# Substitutions in an antibody Fv against a TusA family sulfurtransferase

The target is a sulfurtransferase TusA family protein from the Terrabacteria group.

Target sequence: MTGPSAPAAVLDNRSAPCAIGLIRAAERVRALAPGQELEVLSRDRFAPYEVPLWAERDGHALLAQERTGLWPRRYWRFRIRRG

Starting Fv, numbered sequentially along its heavy (H:) and light (L:) chains: VH: EVQLQQSGPELVQPGASVKISCKTSGYTSTNLIIHWVKQSHGKSLEWIGGIRVRNGKTSYKQSFKDKATLTVDKSSSTAYMELNSLTSEDSAVYYCATGGGRYWGQGTLVTVSA VL: DILLTQSPAILSVSPGERVSFSCRASQSVSIFFHWFQQRINGSPRLLIEYISILLSGIPSRFSGSGSGTDFTLTINSVESEDIADYYCQQYGSRRWTFGSGTKLEIK

Co-folded model of the target and the binder:
């Protein structure tokens, strides 16, 4: 099975509001080379709406978006490939 | 380095159509959206629409839906905007842009003769 | 559709003065709010993205602030190279909205 390798960076935004978390993600992805992957973790209820919009605007690929973790501490996990 | 190169200036007669090109280079992905912007002389920027290179999906400002047609040729990494039924009000500089506005073409002047 | 209202239309200041540009959105736009500069005969240039993040190469005299519907671009000490039009911009799903622009003049 040839799944993606480990991401080049993991940004844990699970304790941050979505707006602050997105600013951090925008800054962090700029440090990656094109084609490298960033994993973003978030508990914010707006993340599944705003992360895709951020990736779309900045020309990144949203490779995966999933709700994970154990109830009641579930969170979102996003995989972003820098465009 | 990302670059957008637009086709050269156009002088056209009323009622004609014009097709402007925007060639992208320096990107490693087709997941871009190419946006088009109109600027009449001495006036503000006006968004026309956008097209995703990967799948050709478009969105338009309502006032441009019957004026502009956006297309893309993935094999040449070139986006196009066709303006139809030209009038003097269409005389403007037209820009393409991508990367959320980080990268802009140099602009294409369209002049519709009176 | 979101309307962006910029005021004033023209700012006329002396070199070294602090200047602020105002942009008001007709509804909340979250963080998808940006500022552009356009010098005469030039293409638009992105200065600030996501309200307050300066692009690489933009002088530190530029700053952005605001939230919700009210946003401000500030130049803390204007230089002659800053003569330009300034536009606010909101990004939505595949859509862009620009403000009407503010022209900066240097006395």
């Amino acid at each position: 099975m040839t799944g993606p390798s480990a991401p080049a960076a993991v940004l844990d935004n699970r304790s941050a509001p979505c707006a602050i978390g997105l600013i951090r993600a925008a800054e962090r992805v700029r440090a990656l080379a094109p084609g490298q992957e960033l994993e973003v973790l978030s508990r914010d209820r707006f993340a599944p709406y705003e992360v895709p919009l951020w990736a779309e605007r900045d020309g990144h690929a949203l490779l995966a978006q999933e709700r994970t973790g154990l109830w009641p501490r579930r969170y979102w996990r996003f995989r972003i490939r820098r465009g | 380095e990302v670059q957008l190169q637009q086709s050269g200036p156009e002088l056209v007669q009323p009622g004609a159509s014009v097709k402007i090109s925007c060639k992208t280079s320096g990107y490693t992905s087709t997941n871009l959206i190419i946006h088009w912007v109109k600027q009449s002389h001495g006036k503000s920027l006006e968004w026309i629409g956008g097209i995703r290179v990967r799948n050709g999906k478009t969105s338009y400002k309502q006032s441009f839906k019957d004026k502009a047609t956006l297309t893309v040729d993935k094999s040449s990494s070139t986006a196009y905007m066709e303006l139809n039924s030209l009038t003097s009000e269409d005389s403007a500089v037209y820009y393409c842009a991508t990367g959320g506005g980080r990268y802009w073409g140099q602009g294409t002047l369209v002049t519709v003769s009176a | 559709d979101i309307l962006l209202t910029q005021s004033p239309a023209i700012l006329s200041v002396s070199p070294g003065e602090r200047v602020s540009f105002s942009c008001r959105a007709s509804q909340s736009v979250s963080i998808f709010f940006h500022w552009f500069q356009q010098r005469i005969n030039g293409s638009p240039r992105l200065l600030i993205e996501y309200i307050s993040i300066l692009l690489s190469g933009i002088p530190s005299r530029f700053s952005g602030s605001g939230s919700g519907t009210d946003f401000t671009l500030t130049i803390n000490s204007v230089e002659s190279e800053d003569i330009a039009d300034y536009y606010c911009q909101q990004y939505g799903s595949r859509r862009w909205t620009f403000g009407s622009g503010t022209k900066l003049e240097i006395k």

All structures and outcomes here are computed rather than measured, so real binding may differ.

## L:E49W/L:L55Q

Problem: Would L:E49W/L:L55Q hurt the binder's grip on the target?

Solution: Yes, predicted binding weakens greatly. Framework residue L:E49 forms salt bridges with target R30 and R57, while L:L55 makes no steady contact. The candidate cannot be placed reliably on the target. Losing the negative charge is a plausible cause, though neither substitution is tested alone. The starting design remains the parent sequence.

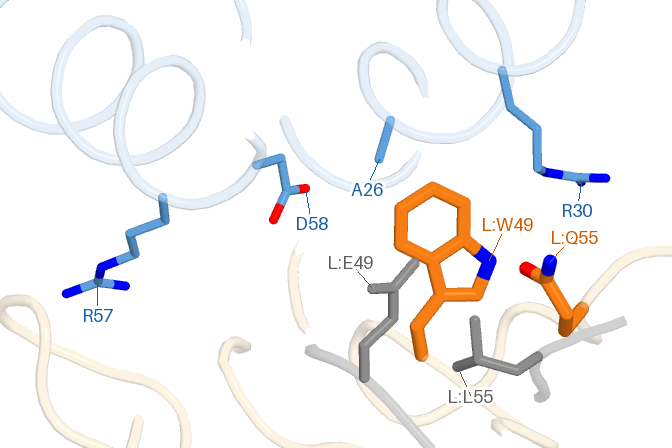
L:E49W/L:L55Q with target R30, R57 and D58, showing old side chains in gray, new ones in orange and target residues in blue. These views use one predicted model apiece and draw its polar contacts as dashes; the text counts only contacts that most of the models share.

## L:G92F/L:S93D

Problem: Does L:G92F/L:S93D help or hurt?

Solution: It is predicted to help greatly. Both original CDR-L3 residues only graze target L53. Now L:F92 lies against target Y49 and E50, its backbone hydrogen bonding to Y49, which L:D93 also brushes. Nearby, L:R94 gains contact with target L53. The ring probably covers surface that glycine leaves bare, but either substitution could contribute. Both enter the parent sequence.

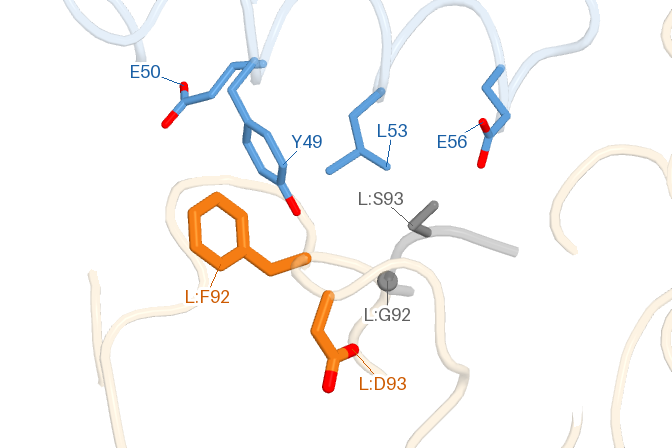
L:G92F/L:S93D with target Y49, E50 and L53.

## L:D93L

Problem: Which binds more tightly, the L:D93L candidate or the parent sequence?

Solution: The parent sequence, by a wide predicted margin. Leucine loses aspartate's light touch on target Y49. L:F32 also loses contact with target L22, and L:F92 with target E50, suggesting that aspartate helps position the surrounding loops.

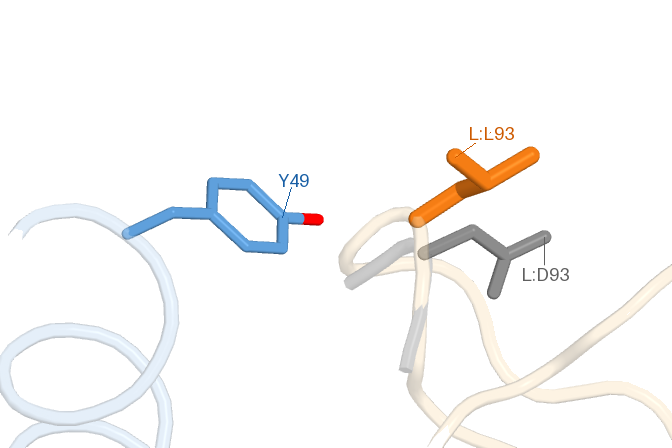
L:D93L with target Y49.

## H:G99S/L:R94I

Problem: Does H:G99S/L:R94I damage the interface?

Solution: Yes, modelled binding suffers badly. H:G99 only skims target R57, whereas L:R94 rests on target L53 and forms a salt bridge with E56. No dependable complex emerges. Isoleucine cannot keep that charge pair, though serine might also disturb CDR-H3.

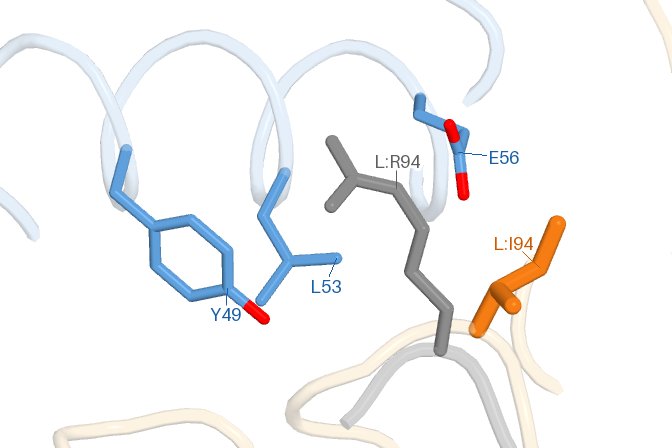
L:R94I overlaid on the parent pose, with target Y49, L53 and E56.

## L:F32V

Problem: Can L:F32V be regarded as beneficial for engaging the target?

Solution: No, it is predicted to be highly detrimental. In CDR-L1, L:F32 spans target L22, E50, L53 and W54, a largely hydrophobic helical patch. With valine, the binder's placement becomes uncertain. Hydrophobicity alone seems insufficient without the ring's reach and broad face.

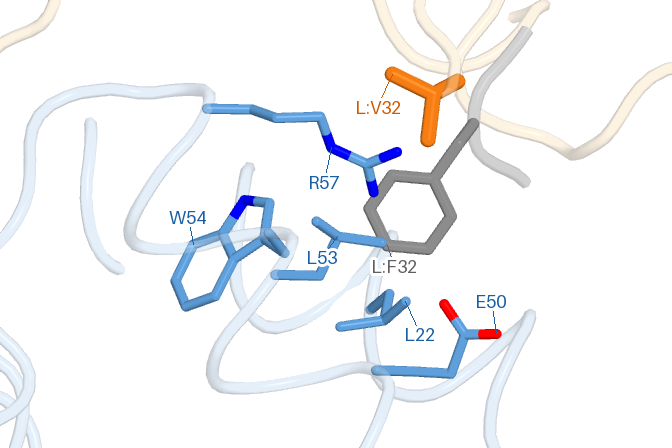
L:F32V with target L22, E50, L53 and W54.

## L:Y50R/L:R94I

Problem: Does the L:Y50R/L:R94I candidate hold the target more tightly?

Solution: Seemingly not; its predicted grip loosens sharply. In CDR-L2, L:Y50 sits against target A26, W54, R57 and D58, hydrogen bonding to R57 and D58. The candidate has no convincing bound arrangement. Arginine may be repelled by target R57, but L:R94I also removes the charge that pairs with target E56, so the causes cannot be separated.

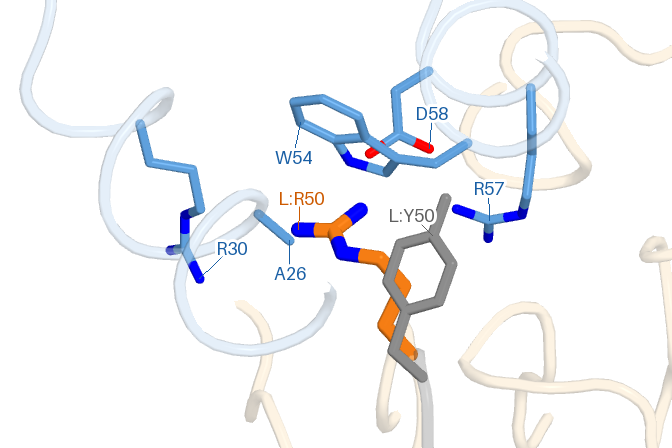
L:Y50R overlaid on the parent pose, with target W54, R57 and D58.

## H:N31S/L:Y50D

Problem: Would H:N31S/L:Y50D hurt the binder's grip?

Solution: Yes, binding is expected to be far weaker. H:N31 in CDR-H1 hydrogen bonds to the backbone of target H60, and L:Y50 supplies both packing and hydrogen bonds. The new contacts cannot be established. Aspartate lacks the ring and may repel target D58, while serine may fall short of H60.

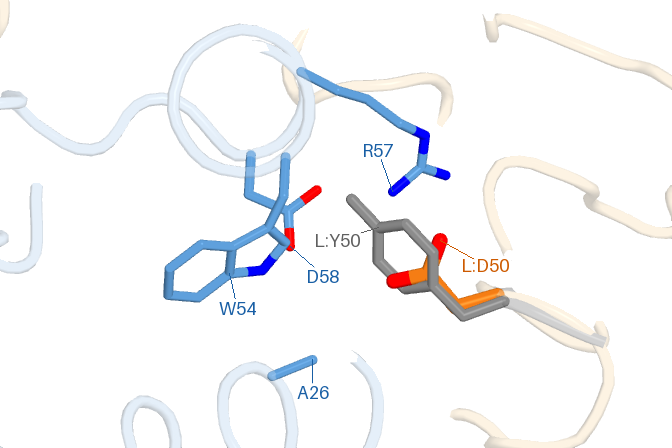
L:Y50D overlaid on the parent pose, with target W54, R57 and D58.

## L:I31Y/L:D93S

Problem: Does L:I31Y/L:D93S help or hurt?

Solution: It hurts predicted binding severely. Tyrosine keeps isoleucine's contacts with target A19, L22 and I23 and adds a hydrogen bond to E50, but L:S30 loses its own bond to that glutamate. Serine at L:93 no longer brushes target Y49, and packing is lost between L:F32 and target L22 and between L:Y50 and target R57. A new hydrogen bond need not mean a better overall fit.

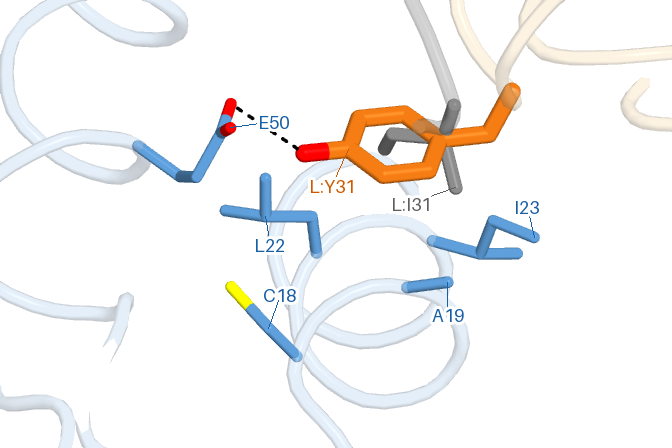
L:I31Y with target A19, L22, I23 and E50.

## H:R52Y/H:G100W

Problem: Which binds more tightly, the H:R52Y/H:G100W candidate or the parent sequence?

Solution: The parent sequence is predicted to bind far better. H:R52 in CDR-H2 forms a salt bridge with target E56, and the H:G100 backbone in CDR-H3 hydrogen bonds to target R57. The candidate finds no trustworthy position. Tyrosine removes the charge, and tryptophan may obstruct the close approach that glycine allows.

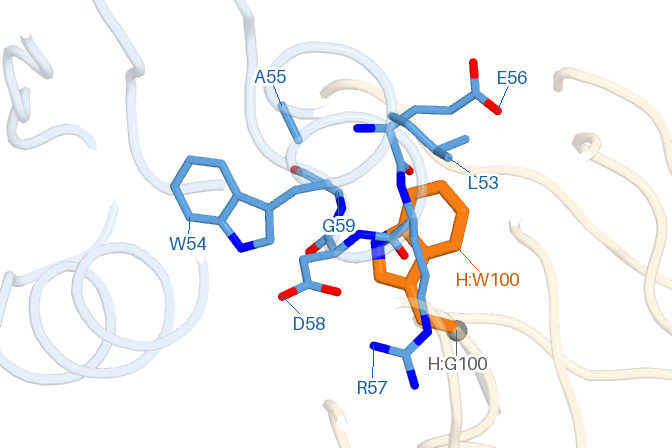
H:G100W overlaid on the parent pose, with target E56, R57 and D58.

## L:L54P/L:R94D

Problem: Does L:L54P/L:R94D damage the interface?

Solution: Yes, predicted binding suffers. Position L:54 grazes target R30 before and after. L:D94 gives up arginine's contacts with target L53 and E56 and lies against R57 as the binder shifts. L:F32, L:Y91 and L:F92 gain contacts, but H:I33 and H:R52 lose their hold on target E56, and H:G100 loses a hydrogen bond to target R57. Repulsion from E56 may drive the shift, though proline could contribute.

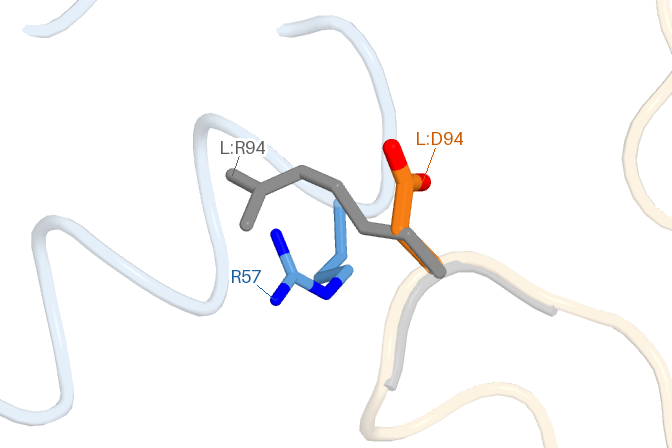
L:R94D with target R57, the parent binder overlaid on the candidate's pose.

## L:Y91R

Problem: Can L:Y91R be regarded as beneficial?

Solution: No, it is computed to be strongly detrimental. L:Y91 in CDR-L3 leans on target L53 and R57 and hydrogen bonds to E56. With arginine, no clear binding mode appears. Although it could in principle pair with target E56, it sacrifices the ring and probably brings positive charge too near R57.

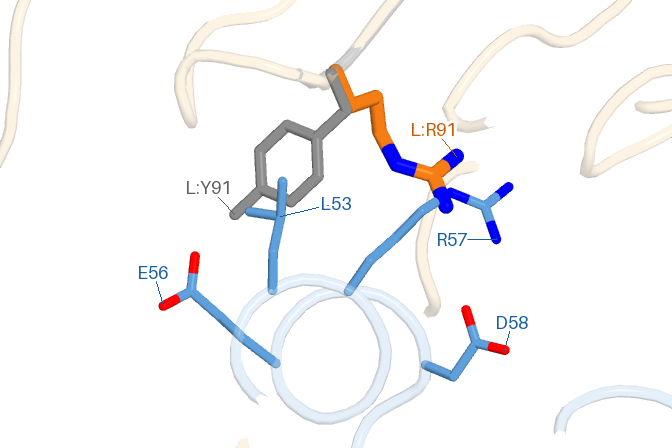
L:Y91R overlaid on the parent pose, with target L53, E56 and R57.

## L:F32P/L:L54V

Problem: Does the L:F32P/L:L54V candidate hold on more tightly?

Solution: Seemingly not; its modelled grip is far looser. L:F32 covers the patch around target W54, while L:L54 hardly reaches target R30. The candidate's contacts are unresolved. Given the L:F32V result, losing the ring is the likelier cause, and proline may also distort CDR-L1.

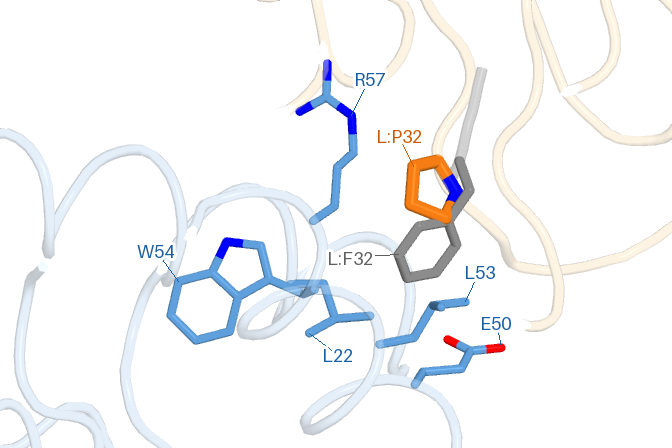
L:F32P overlaid on the parent pose, with target L22, E50, L53 and W54.

## L:I53L

Problem: Would L:I53L hurt the binder's grip?

Solution: No, it is predicted to improve it. In CDR-L2, isoleucine meets target I23 and E27, and leucine extends this to A26 and R30. Moving the side chain's branch outward appears to suit this helical surface, even though L:F92 loses contact with target E50. L:I53L joins the parent sequence.

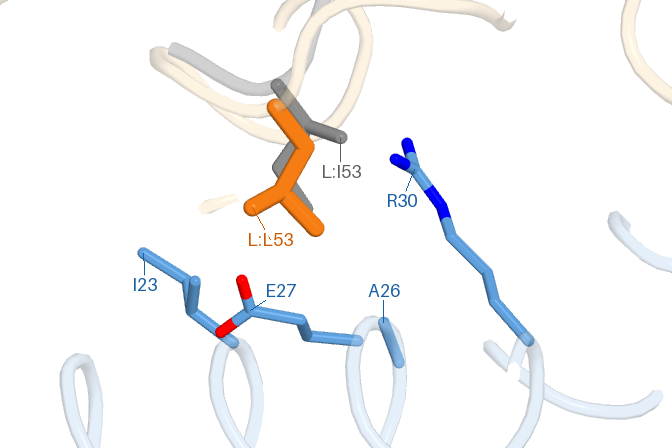
L:I53L with target I23, A26, E27 and R30.

## L:D93S

Problem: Does L:D93S help or hurt?

Solution: It hurts predicted binding. Restoring the starting serine removes only a faint contact with target Y49, which hardly explains the result. Since leucine also fares worse here, aspartate may contribute through charge or loop shape.

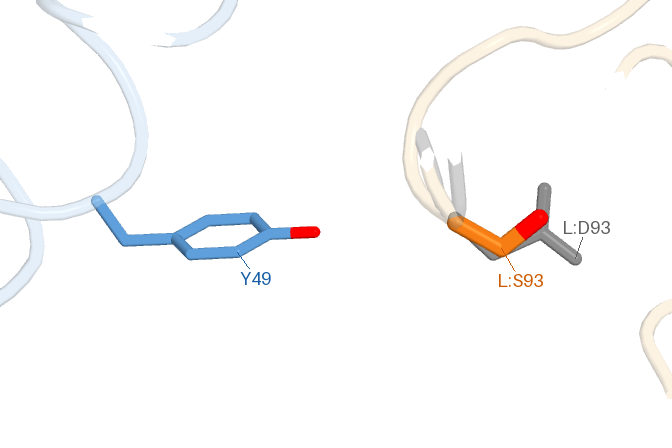
L:D93S with target Y49.

## H:I34M/L:I31V

Problem: Which binds more tightly, the H:I34M/L:I31V candidate or the parent sequence?

Solution: The candidate, according to the prediction. Neither residue at H:34 in CDR-H1 contacts the target steadily, and the smaller L:V31 meets target A19, L22 and I23 just as isoleucine does. These contacts neither explain the gain nor show which substitution supplies it. Both pass into the parent sequence.

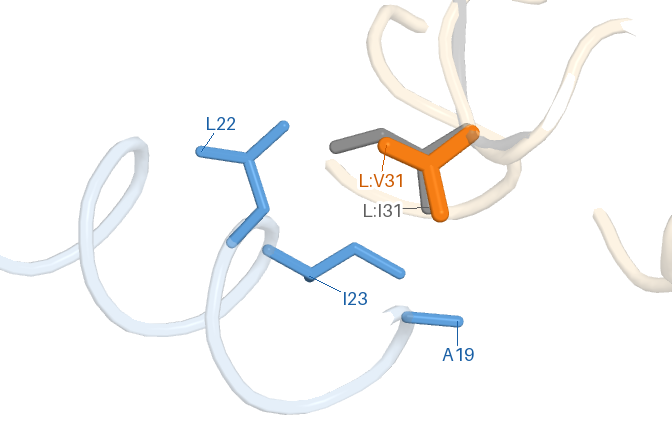
L:I31V with target A19, L22 and I23.

## L:R94Y

Problem: Does L:R94Y damage the interface?

Solution: Yes, binding is expected to suffer. Tyrosine keeps arginine's contact with target L53 and also presses against Y49 and E56, but the salt bridge to E56 disappears. The charge pair seems worth more than the extra packing.

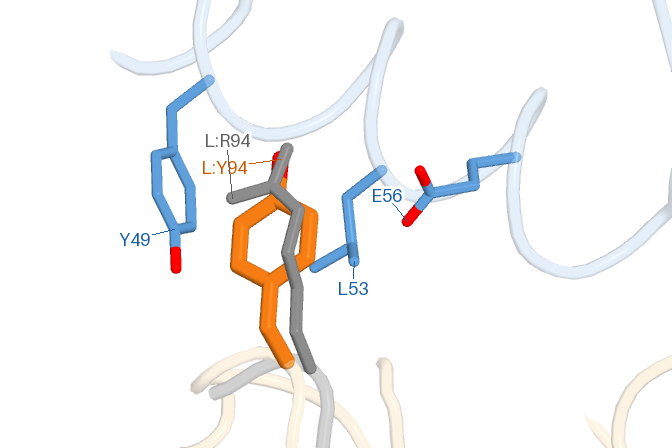
L:R94Y with target Y49, L53 and E56.

## H:I33Y/L:R94Y

Problem: Can H:I33Y/L:R94Y be regarded as beneficial?

Solution: No, its predicted effect is detrimental. H:Y33 retains isoleucine's packing against target E56 and adds a hydrogen bond to it. However, L:Y91 loses its hydrogen bond to that glutamate, and L:Y94 again trades the salt bridge for packing. A neutral donor apparently cannot make up for these losses.

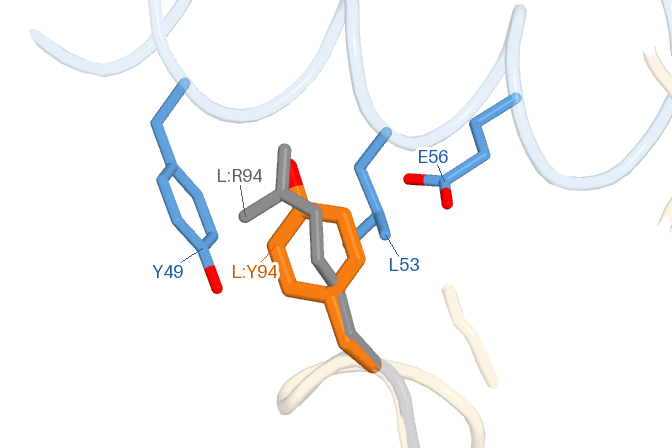
L:R94Y with target Y49, L53 and E56.

## L:S30T/L:Y91R

Problem: Does the L:S30T/L:Y91R candidate hold the target more tightly?

Solution: Seemingly not; its computed grip weakens greatly. L:S30 hydrogen bonds to target E50, and L:Y91 engages target L53, E56 and R57. The candidate has no reliable placement. L:Y91R does the same alone, so this says little about threonine.

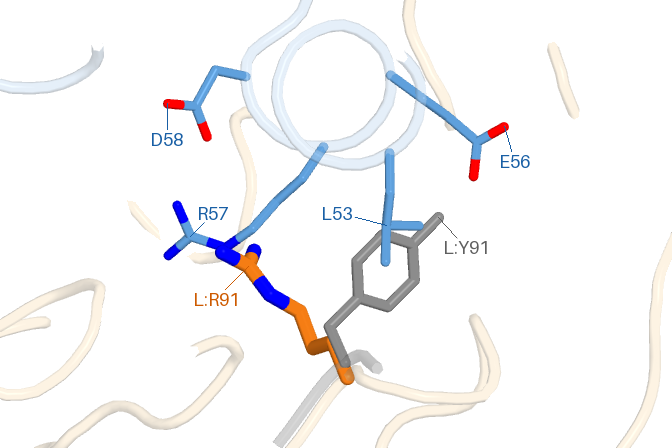
L:Y91R overlaid on the parent pose, with target L53, E56 and R57.

## L:G92F/L:S93D/L:I53L/H:I34M/L:I31V

The best design overall carries these five substitutions. Its interface is modelled with confidence, and it is predicted to bind far better than the starting Fv.

Final sequence: VH: EVQLQQSGPELVQPGASVKISCKTSGYTSTNLIMHWVKQSHGKSLEWIGGIRVRNGKTSYKQSFKDKATLTVDKSSSTAYMELNSLTSEDSAVYYCATGGGRYWGQGTLVTVSA VL: DILLTQSPAILSVSPGERVSFSCRASQSVSVFFHWFQQRINGSPRLLIEYISLLLSGIPSRFSGSGSGTDFTLTINSVESEDIADYYCQQYFDRRWTFGSGTKLEIK

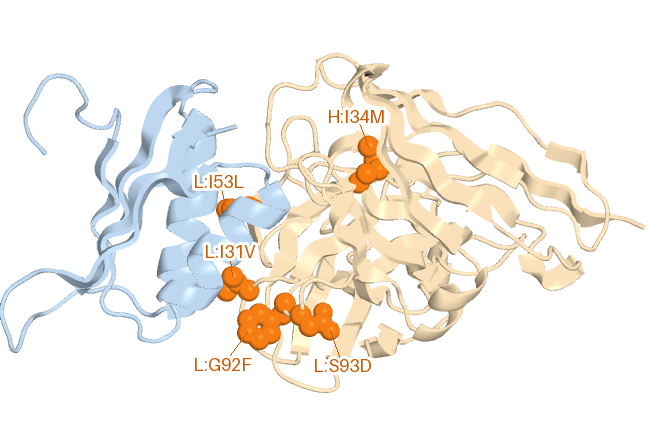
The final complex, with the target in pale blue, the binder in pale orange and side chains that differ from the start as orange spheres.

## What this target wants from a binder

The predictions favor aromatic side chains on the helical surface around target L53, W54 and R57, supplied by L:F32, L:Y50 and L:Y91, with L:F92 reaching target Y49. Single substitutions support this at L:32 and L:91, while the evidence at L:50 and L:92 comes from pairs. Along target A19 to R30, they favor aliphatic residues: leucine at L:53 and valine at L:31, the latter tested only together with H:M34.

They also favor complementary charges: L:R94 and H:R52 for target E56, and L:E49 for target R30 and R57. The best design keeps H:G100, whose backbone bonds to target R57, and H:R102, whose salt bridge with target D58 goes untested. Aspartate is preferred at L:93 despite its minimal contact.

The predictions argue against removing the central rings, placing arginine at L:91 beside target R57, or trading the L:R94 salt bridge for more packing. An added contact is best judged alongside whatever its neighbors lose.